Q: The target is ribosome-binding factor A from Bacteroidota, possibly one domain of it, and the binder is a nanobody. Each chain is numbered sequentially from its first residue.
Target sequence: MSVRQEKFEGIIQQHLADIFQRNPEFVNREFVTISKVEVSPDLGYAKVFLSLIKIQNRAEMLRMVNLQNGQIRKQLASKIRNQARIVPELNFIIDDSLDYAFHMDAVLKKVHDEDERKRNENK
Starting nanobody, the first incumbent: EVQLVESGGGLVQAGESLRLSCAASGSNLFIVIWGWYRQPPGKQREGVAAINSQGQTLYAESVKGRFAISKANAKNTVYLQMNSLRPEDTAVYYCKVFSRGAFYWGQGTQVTVSS

Here is the predicted structure of the unmutated complex.
């Protein structure tokens, strides 16, 4: 992977993180971590890897982010207008490697008393 | 390749505040999530708070409303503001990060809350 791709991946990841912070509905208001971004050599396509604490919420979160893909890409385009000639197509992919390790440590202790999320994560 | 140094622990009285810091150093610092954990005397280590690169936070129920996690990206540092401390918050507090496919732990900092 080239230095140019690696730099662009960082730029995209930074801006997508801000977009999700400002628009939590895009990810169904879930605790979602962008674990990495991989761009194609021509910079026209980006895989955006998402990790989610609550395993049972993955399908609905992914459905919501996919419904909002065009809007997310539009916001990305506006943020990188001066940094890049190309706005990549976005593909959101579930990455569960972080979820399991962090989920067990942080959330299991409180699963029975949970608030608006109610459905606990599977143990 | 990632070293974490916690600081800010100490002895305080119940009701007082402390602010913990965890500074990351090393090569290829690409941290996507920071966590604070604690190990009370004679008990298992437990999660306290987490913050991801998007600024979302998560807290253990026992500390919600009293503790606040934050980060300073330019300094590769995460903070834990601990207010209204109680004797049951006495523990060694650890920083944990996820970077480039691996988790890294700090050495821990002691927090002791006297009644």
């Amino acid at each position: 992977m080239s230095v140019r791709q690696e730099k662009f991946e960082g730029i995209i990841q930074q801006h997508l993180a801000d977009i999700f912070q400002r628009n939590p509905e895009f990810v169904n208001r879930e605790f979602v971590t962008i674990s990495k971004v991989e761009v194609s050599p021509d910079l026209g396509y980006a895989k955006v890897f998402l990790s989610l604490i609550k395993i049972q919420n993955r399908a609905e979160m992914l459905r919501m982010v996919n419904l909002q893909n065009g809007q997310i890409r539009k916001q990305l385009a506006s943020k990188i207008r001066n940094q890049a000639r190309i706005v990549p197509e976005l593909n959101f992919i579930i990455d569960d490697s972080l979820d399991y390790a962090f989920h067990m440590d942080a959330v299991l202790k409180k699963v029975h008393d949970e608030d608006e999320r109610k459905r606990n994560e599977n143990k | 390749e990632v070293q974490l140094v916690e600081s800010g622990g100490g002895l305080v009285q119940a009701g007082e505040s402390l602010r913990l810091s965890c500074a990351a150093s090393g090569s290829n610092l690409f941290i996507v999530i920071w966590g604070w954990y604690r190990q009370p005397p004679g008990k298992q280590r437990e999660g306290v708070a987490a913050i991801n690169s998007q600024g979302q936070t998560l807290y253990a129920e026992s500390v919600k409303g009293r503790f606040a996690i934050s980060k300073a990206n330019a300094k590769n540092t995460v903070y834990l503001q601990m207010n209204s401390l109680r004797p049951e918050d006495t523990a060694v507090y650890y920083c944990k990060v996820f970077s480039r496919g691996a988790f890294y732990w700090g050495q821990g900092t002691q927090v002791t809350v006297s009644s």
Every structure and every outcome here is a prediction model's reading of the interface, not a laboratory measurement. Round 1 puts tryptophan in place of Phe30, serine in place of Ile33 and tyrosine in place of Phe103. Would that be considered an affinity-maturing change?

A: No, the prediction is that it erodes affinity, and by a large margin, so the starting design stays the incumbent. In that design, Phe30 and Ile33 sit in CDR1: Phe30 packs against the target's Gln13, and Ile33 against its Phe31, Leu98 and Phe102. Phe103, in CDR3, covers the target's Leu98, Ala101 and Phe102. With the edits, the model no longer settles on a placement, so no new contacts can be read. One plausible factor is serine, which is small and polar where Ile33 met greasy neighbours, but the three edits were not separated.

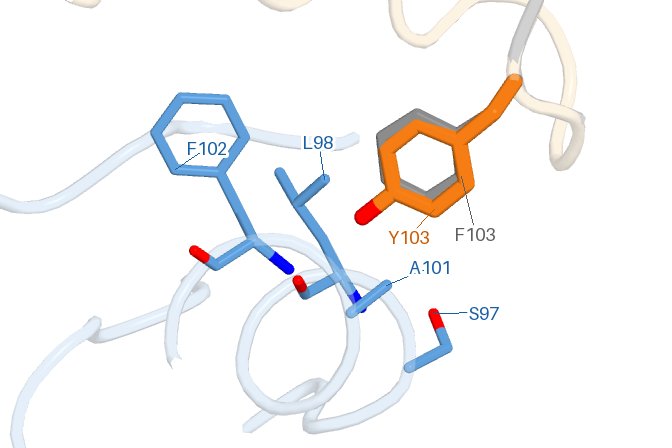
Tyrosine in place of Phe103, laid onto the earlier design's pose, with the old side chain gray, the new one orange and the target's Ser97, Leu98, Ala101 and Phe102 blue. These views use one predicted model apiece and draw its polar contacts as dashes; the text goes by what most predictions agree on, which may be fewer bonds.

Q: Round 2 is a single edit in CDR3, leucine in place of Phe98. Does it favour binding or disfavour it?

A: It is predicted to disfavour binding strongly, and the incumbent is unchanged. Phe98 packs on the target's Leu98, and the edited version has no reliable placement to compare. Leucine is also hydrophobic, so one lost aromatic ring against one leucine hardly accounts for so large a drop. The contacts leave this result unexplained.

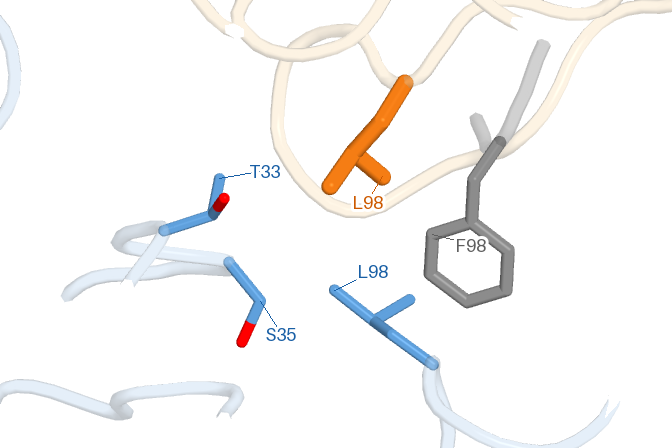
Leucine in place of Phe98, shown with the target's Thr33, Ser35 and Leu98.

Q: Round 3 has four edits: tyrosine in place of Phe30, leucine in place of Val32, isoleucine in place of Gln54 and asparagine in place of Gln56. Is this version a better binder than the incumbent?

A: No, it is predicted to be a much poorer one, and the incumbent stays. In the incumbent, Val32 packs on the target's Thr33 and Ser35. The two CDR2 glutamines do more: the side chain of Gln54 hydrogen-bonds to the backbone of the target's Val32 and Ile34, and that of Gln56 to the backbone of Glu30 and Val32. None of this can be traced in the variant, whose pose is unresolved. Asparagine is shorter than glutamine and may not reach as well from position 56, though the blame can't be assigned within the group.

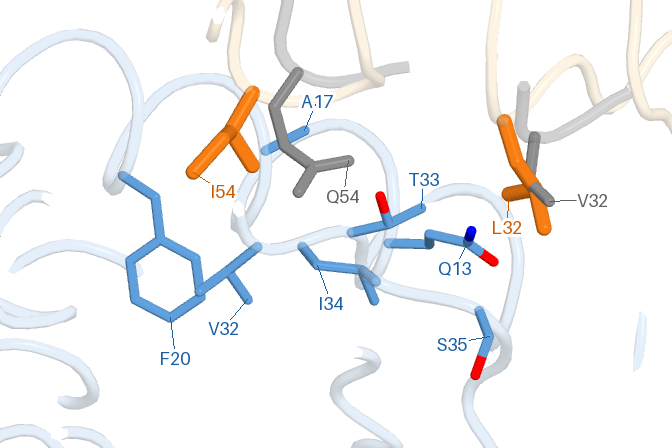
Isoleucine in place of Gln54 and leucine in place of Val32, near the target's Gln13, Ala17, Phe20, Val32, Thr33, Ile34 and Ser35.

Q: Round 4 combines leucine in place of Ile33, leucine in place of Gln54 and proline in place of Lys96. Which way does binding move?

A: No directional change is predicted, so the incumbent is kept. The pose shifts. Leu33 still packs on the target's Phe31 and Leu98 but leaves Phe102, which Ala50 also loses. Leu54 gives up the side-chain hydrogen bonds, packing on Ala17, Phe20 and Ile34 while its own backbone bonds to Gln21. Pro96 touches nothing steadily, whereas Lys96 had formed a salt bridge with the target's Asp105. The added hydrophobic packing may roughly repay the lost polar contacts.

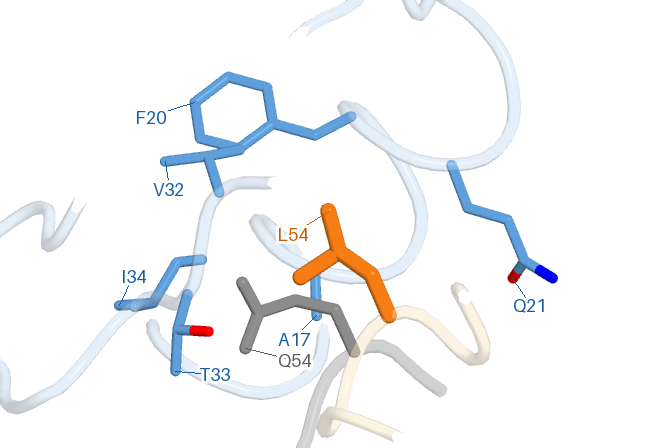
Leucine in place of Gln54, with the target's Ala17, Phe20, Gln21, Val32, Thr33 and Ile34.

Q: Round 5 is valine in place of Leu58, at the far end of CDR2. Does it render the binder less effective?

A: Yes, it is predicted to be less effective, a plain loss rather than a collapse, and the incumbent stands. Both Leu58 and Val58 pack on the target's Phe31. Elsewhere, Lys96 gains contact with the target's Phe102 while Ala50 loses it. Valine is smaller, so it probably covers Phe31 less fully.

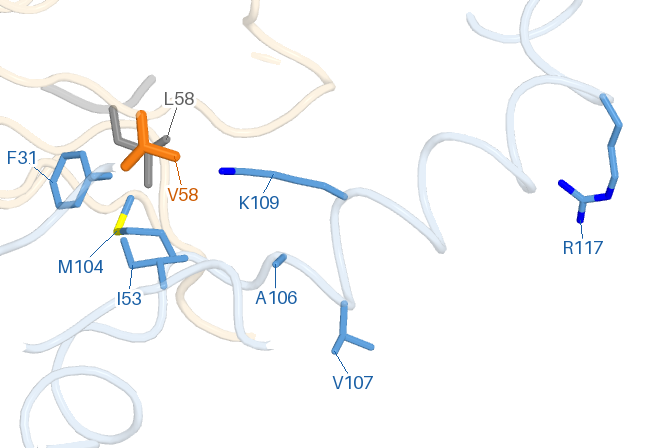
Valine in place of Leu58, among the target's Phe31, Ile53, Met104, Ala106, Val107, Lys109 and Arg117.

Q: Round 6 tries arginine in place of the same Leu58. Is that affinity-maturing?

A: No, affinity is predicted to erode severely, and the incumbent is retained. The leucine's contact with the target's Phe31 has no readable replacement, because the model can't place the variant with confidence. A likely reason is charge: arginine is a poor substitute for a hydrophobic side chain resting on an aromatic one.

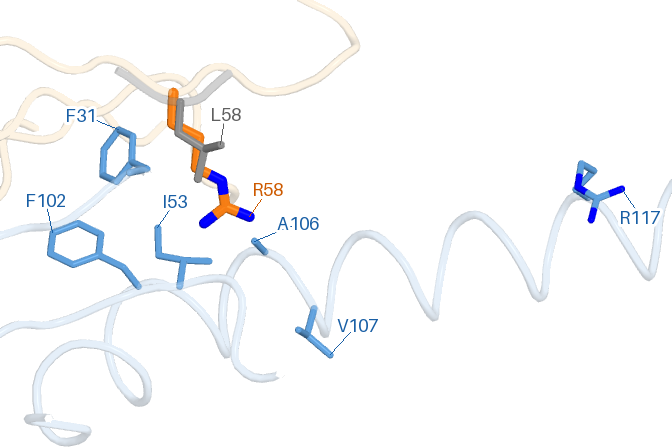
Arginine in place of Leu58, near the target's Phe31, Ile53, Phe102, Ala106, Val107 and Arg117.

Q: Round 7 makes four edits: proline in place of Ala50, lysine in place of Asn52, asparagine in place of Leu58 and glycine in place of Arg100. Does the set favour binding?

A: It is predicted to disfavour it, by a wide margin, and the incumbent remains. Ala50 packs on the target's Phe102. Asn52 packs on Phe31 and Thr33, and its side chain hydrogen-bonds to Thr33 and to the backbone of Val32. Arg100, in CDR3, forms a salt bridge with the target's Glu6. The variant's own contacts are unknown, as its pose is uncertain. Glycine has no side chain with which to keep that salt bridge, which may contribute, but nothing isolates it from the other three.

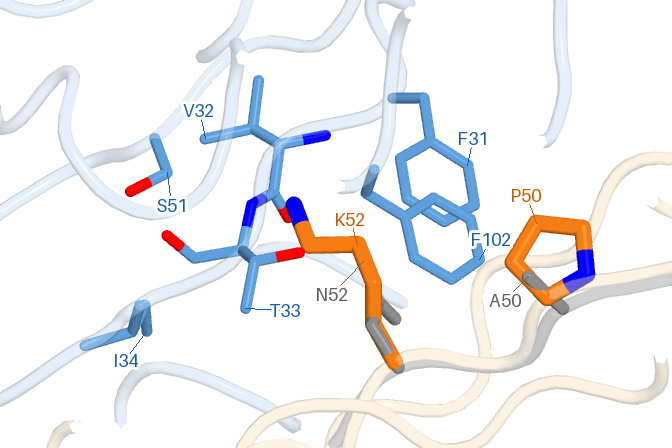
Lysine in place of Asn52 and proline in place of Ala50, laid onto the earlier design's pose, with the target's Phe31, Val32, Thr33, Ile34, Ser51 and Phe102.

Q: My supervisor wants round 8 checked: valine in place of Ile33, aspartate in place of Trp34 and proline in place of Thr57. Is it a better binder than the incumbent?

A: No, the model expects a far poorer one, and the incumbent holds. Only Ile33 has substantial contacts to lose. Trp34 has no steady contact with the target, and Thr57 merely grazes its Phe31. The edited complex has no dependable pose. Since valine is still hydrophobic, the contacts don't explain the size of the fall. Aspartate for tryptophan is a drastic change and might disturb the nanobody itself, but that is a guess.

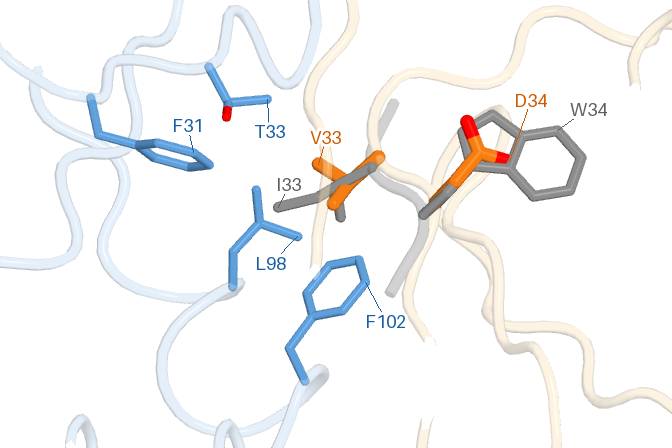
Valine in place of Ile33 and aspartate in place of Trp34, with the target's Phe31, Thr33, Leu98 and Phe102.

Q: Round 9 carries leucine in place of Ile33, asparagine in place of Ser53, arginine in place of Gln54 and tyrosine in place of Thr57. What is the direction of change?

A: Downward: binding is predicted to deteriorate sharply, leaving the incumbent in place. Ser53 lightly touches the target's Ala17 and Ile34, while Gln54 packs on Ala17 and Thr33 and holds its two backbone hydrogen bonds. What replaces them can't be read from an unsettled pose. Arginine brings bulk and charge to a spot where a neutral side chain fitted, a possible cause, though the group hides which edit matters.

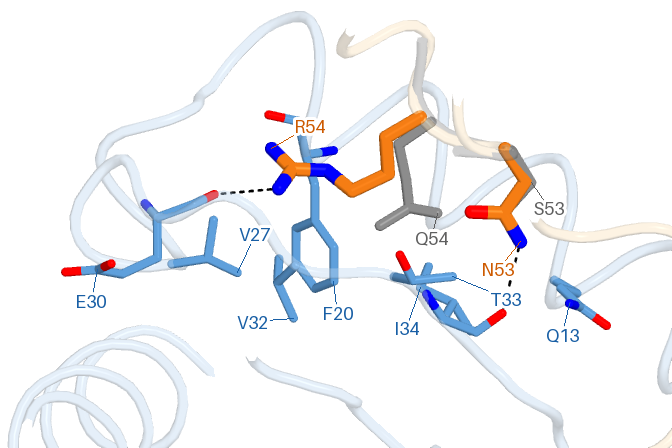
Arginine in place of Gln54 and asparagine in place of Ser53, near the target's Gln13, Phe20, Val27, Glu30, Val32, Thr33 and Ile34.

Q: Round 10 is isoleucine alone in place of Phe30. Does it make the binder less effective?

A: No, it is predicted to be equally effective, and the incumbent is not replaced. Phe30 packs on the target's Gln13, while Ile30 only brushes it. That contact therefore seems to contribute little in this design.

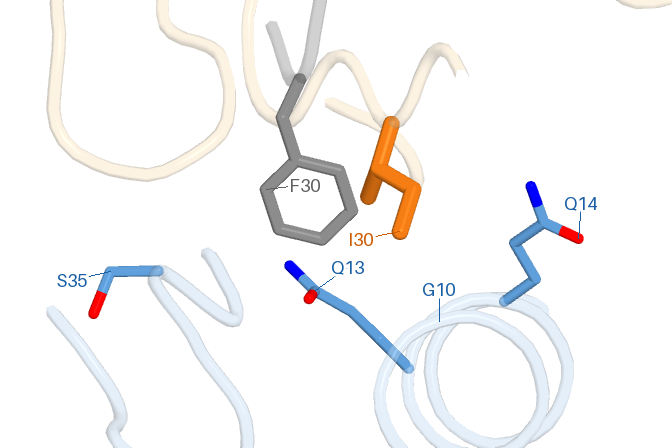
Isoleucine in place of Phe30, with the target's Gly10, Gln13, Gln14 and Ser35.

Q: Round 11 brings methionine in place of Trp34, phenylalanine in place of Gln56, arginine in place of Lys96 and isoleucine in place of Arg100. Would this mature affinity?

A: No, a heavy loss of affinity is predicted, and the incumbent stays. Gln56 had its hydrogen bonds to the target's backbone and its packing on Phe31; Lys96 and Arg100 had salt bridges with Asp105 and Glu6. The model offers no trustworthy arrangement for their replacements. Uncharged isoleucine can't pair with Glu6, which may be part of the cost, but the four edits are confounded.

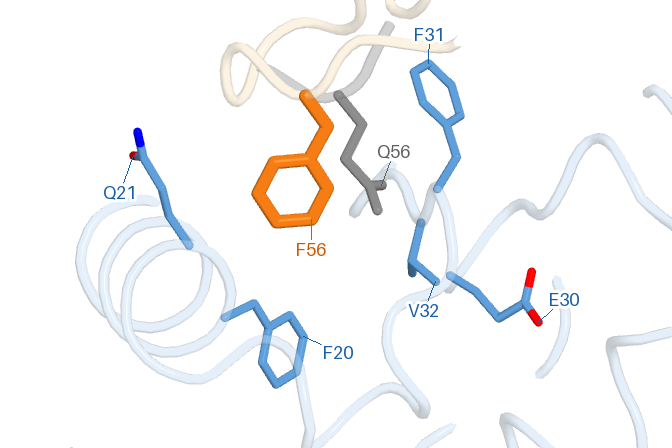
Phenylalanine in place of Gln56, with the target's Phe20, Gln21, Glu30, Phe31 and Val32.

Q: Round 12 joins leucine in place of Phe30, valine in place of Leu58 and glycine in place of Phe103. Favourable or not?

A: Unfavourable, and markedly so, according to the prediction; the incumbent is kept. Valine at position 58 already cost something alone in round 5, but the fall here is larger. Glycine strips away the side chain that packed on the target's Leu98, Ala101 and Phe102, which may explain some of the difference. The pose is too uncertain to show more.

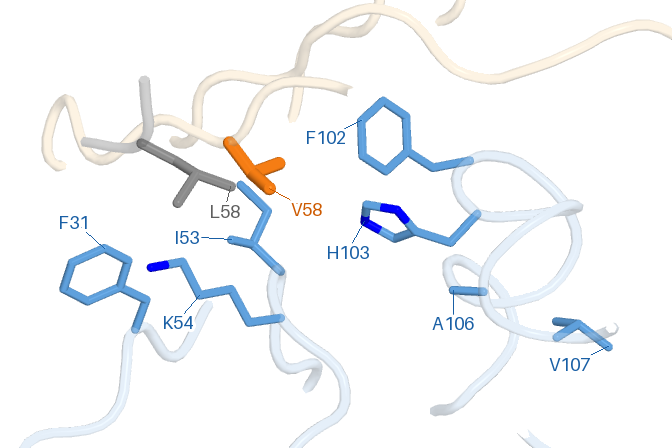
Valine in place of Leu58, among the target's Phe31, Ile53, Lys54, Phe102, His103, Ala106 and Val107.

Q: Round 13 has leucine in place of Phe30, glycine in place of Asn52, leucine in place of Phe98 and tyrosine in place of Phe103. Is it the better binder?

A: No, it is predicted to be far poorer than the incumbent, which carries on. Leucine at position 98 was enough for a large loss by itself in round 2, so the result is unsurprising. Glycine also removes the Asn52 side chain that bonded to the target's Thr33 and Val32 backbone. How much each edit adds is unknown, and the variant's contacts can't be trusted.

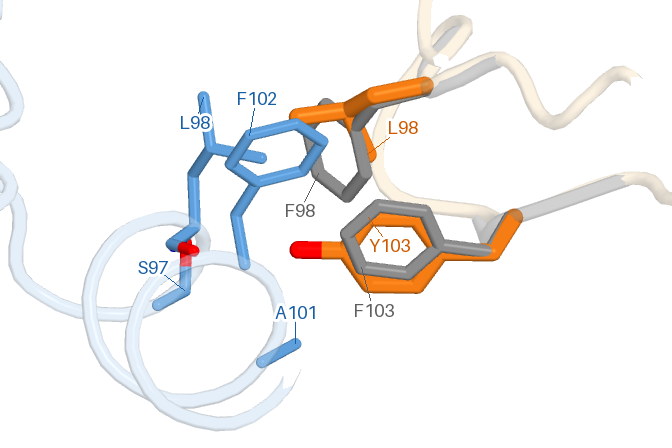
Tyrosine in place of Phe103 and leucine in place of Phe98, laid onto the earlier design's pose, with the target's Ser97, Leu98, Ala101 and Phe102.

Q: Round 14 is isoleucine in place of Ala50, in CDR2. Which way does binding go?

A: Upward: binding is predicted to improve, and this version becomes the incumbent. Ala50 packed only on the target's Phe102. Ile50 packs on Phe31, Ile53 and Met104 instead, while the binder's Lys96 and Phe98 now pack on Phe102. The larger hydrophobic side chain probably covers more of this greasy patch, and as a single edit it earns the credit.

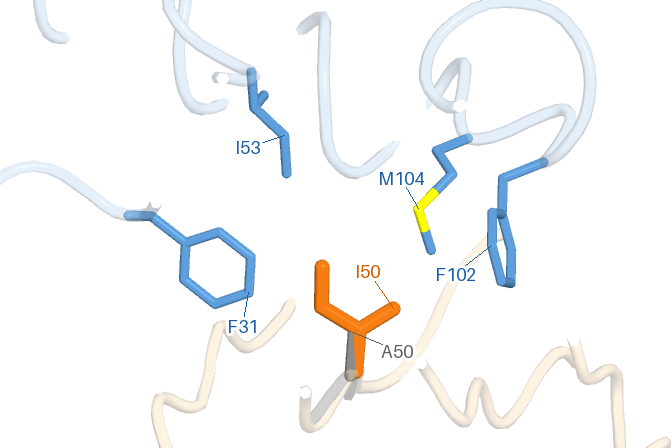
Isoleucine in place of Ala50, with the target's Phe31, Ile53, Phe102 and Met104.

Q: Round 15 edits that new incumbent: methionine in place of Ile50, leucine in place of Ser53 and lysine in place of Phe98. Is the binder less effective for it?

A: No, it is predicted to be more effective, and it takes over as the incumbent. Met50 packs on the target's Phe102 rather than on the three residues Ile50 met. Leu53 packs properly on Ala17, which Ser53 only skimmed. Lys98 keeps contact with the target's Leu98 but drops Phe102. Elsewhere, Asn28 gains a hydrogen bond to Glu6 and Gln54 packs on Thr33 and Ile34, while Val32 loses Thr33. Leucine's extra hydrophobic surface may help at position 53, but the gain belongs to the set.

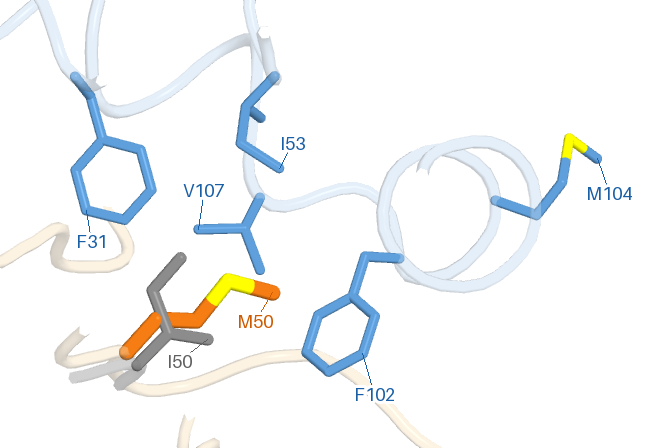
Methionine in place of Ile50, near the target's Phe31, Ile53, Phe102, Met104 and Val107.

Q: Round 16 sets leucine in place of Phe30, glycine in place of Val32, leucine in place of Ile33 and leucine in place of Lys98. Affinity-maturing?

A: Yes, it is predicted to mature affinity, and it is the next incumbent. The pose shifts. Leu30 packs on the target's Gly10, Gln13 and Gln14, Leu33 keeps Phe31 but not Phe102, and Gly32 makes only light contacts. Leu98 moves from the target's Leu98 to its Ser35. Leu53 adds Gln13, Arg100 hydrogen-bonds to the backbone of Glu6, and Gly101 forms a backbone-to-backbone hydrogen bond with Ser35. Against that, Asn52 and Gln54 lose Thr33. The new contacts plausibly outweigh the lost ones, with no single edit isolated. Leucine at 98 failed in round 2, so its effect appears to depend on the surrounding design and pose.

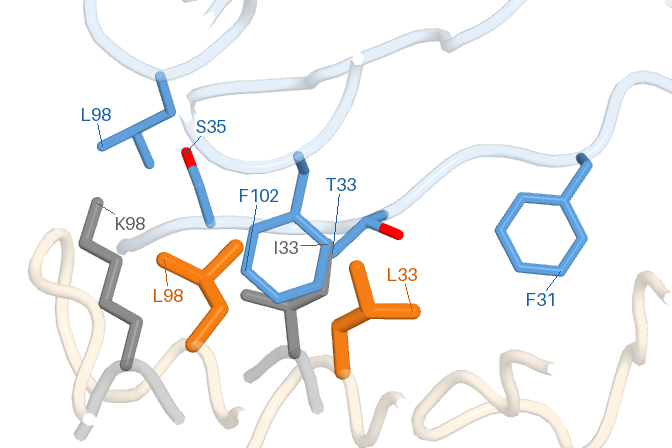
Leucine in place of Ile33 and leucine in place of Lys98, with the target's Phe31, Thr33, Ser35, Leu98 and Phe102.

Q: Round 17 puts serine in place of Leu33, phenylalanine in place of Val97 and tyrosine in place of Gly101. Does it favour binding?

A: It is predicted to disfavour binding, with a large drop, so the incumbent survives. Leu33 packs on the target's Phe31, Val97 has no steady contact with the target, and Gly101 holds its backbone bond to Ser35. The edited version can't be placed confidently. Serine is again a small polar residue facing an aromatic one, a likely weakness, though the other two edits may matter as much.

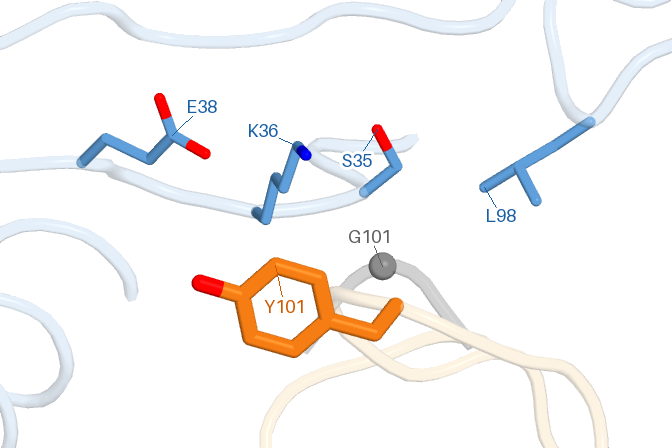
Tyrosine in place of Gly101, laid onto the earlier design's pose, with the target's Ser35, Lys36, Glu38 and Leu98.

Q: Which design is best overall?

A: The one from round 16, predicted to be far better than the starting design. It differs by leucine at positions 30, 33, 53 and 98, glycine at 32 and methionine at 50.
Final nanobody: EVQLVESGGGLVQAGESLRLSCAASGSNLLIGLWGWYRQPPGKQREGVAMINLQGQTLYAESVKGRFAISKANAKNTVYLQMNSLRPEDTAVYYCKVLSRGAFYWGQGTQVTVSS

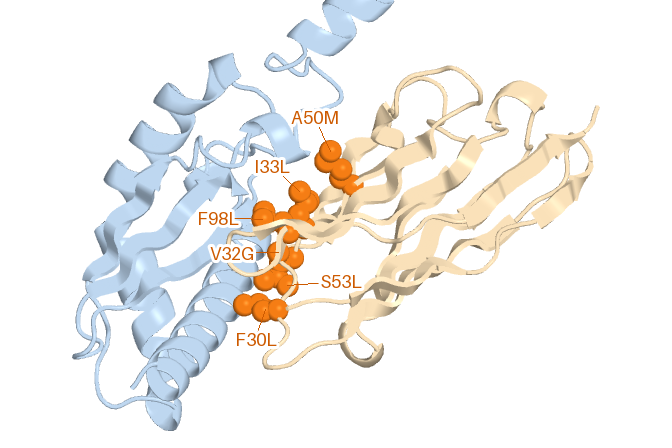
The whole final complex, with the target pale blue, the binder pale orange and the side chains that differ from the start shown as orange spheres.

Q: What does this target want from a binder?

A: The predictions favor a hydrophobic centre with polar bonds around it. Position 50 carries much of that centre: isoleucine beats alanine on its own, and methionine also serves within a better-ranked set, near the target's Ile53, Phe102 and Met104. Position 58 wants leucine on the target's Phe31 and Ile53; valine is weaker and arginine much worse. Position 33 suits leucine or isoleucine, while both sets containing serine there fail. Leucine at 53, on Gln13 and Ala17, looks useful but was tested only with other edits.

Around the centre, Asn52, Gln54 and Gln56 use their side chains to bond to the target's backbone. Keeping all three is the safer choice, although leucine at 54 was tolerated in one set. Arg100 reaches Glu6, and both sets that remove it do badly. Phe103 is likewise best left alone, with the same doubt about grouped edits.

Position 30 is forgiving, at least of isoleucine. Position 98 depends on context, so a side chain there should be judged with its neighbours. The clearest things to avoid are charge at position 58 and, less certainly, small polar residues at 33 or replacements for Trp34, which has no steady contact with the target yet appears in two sets that fail.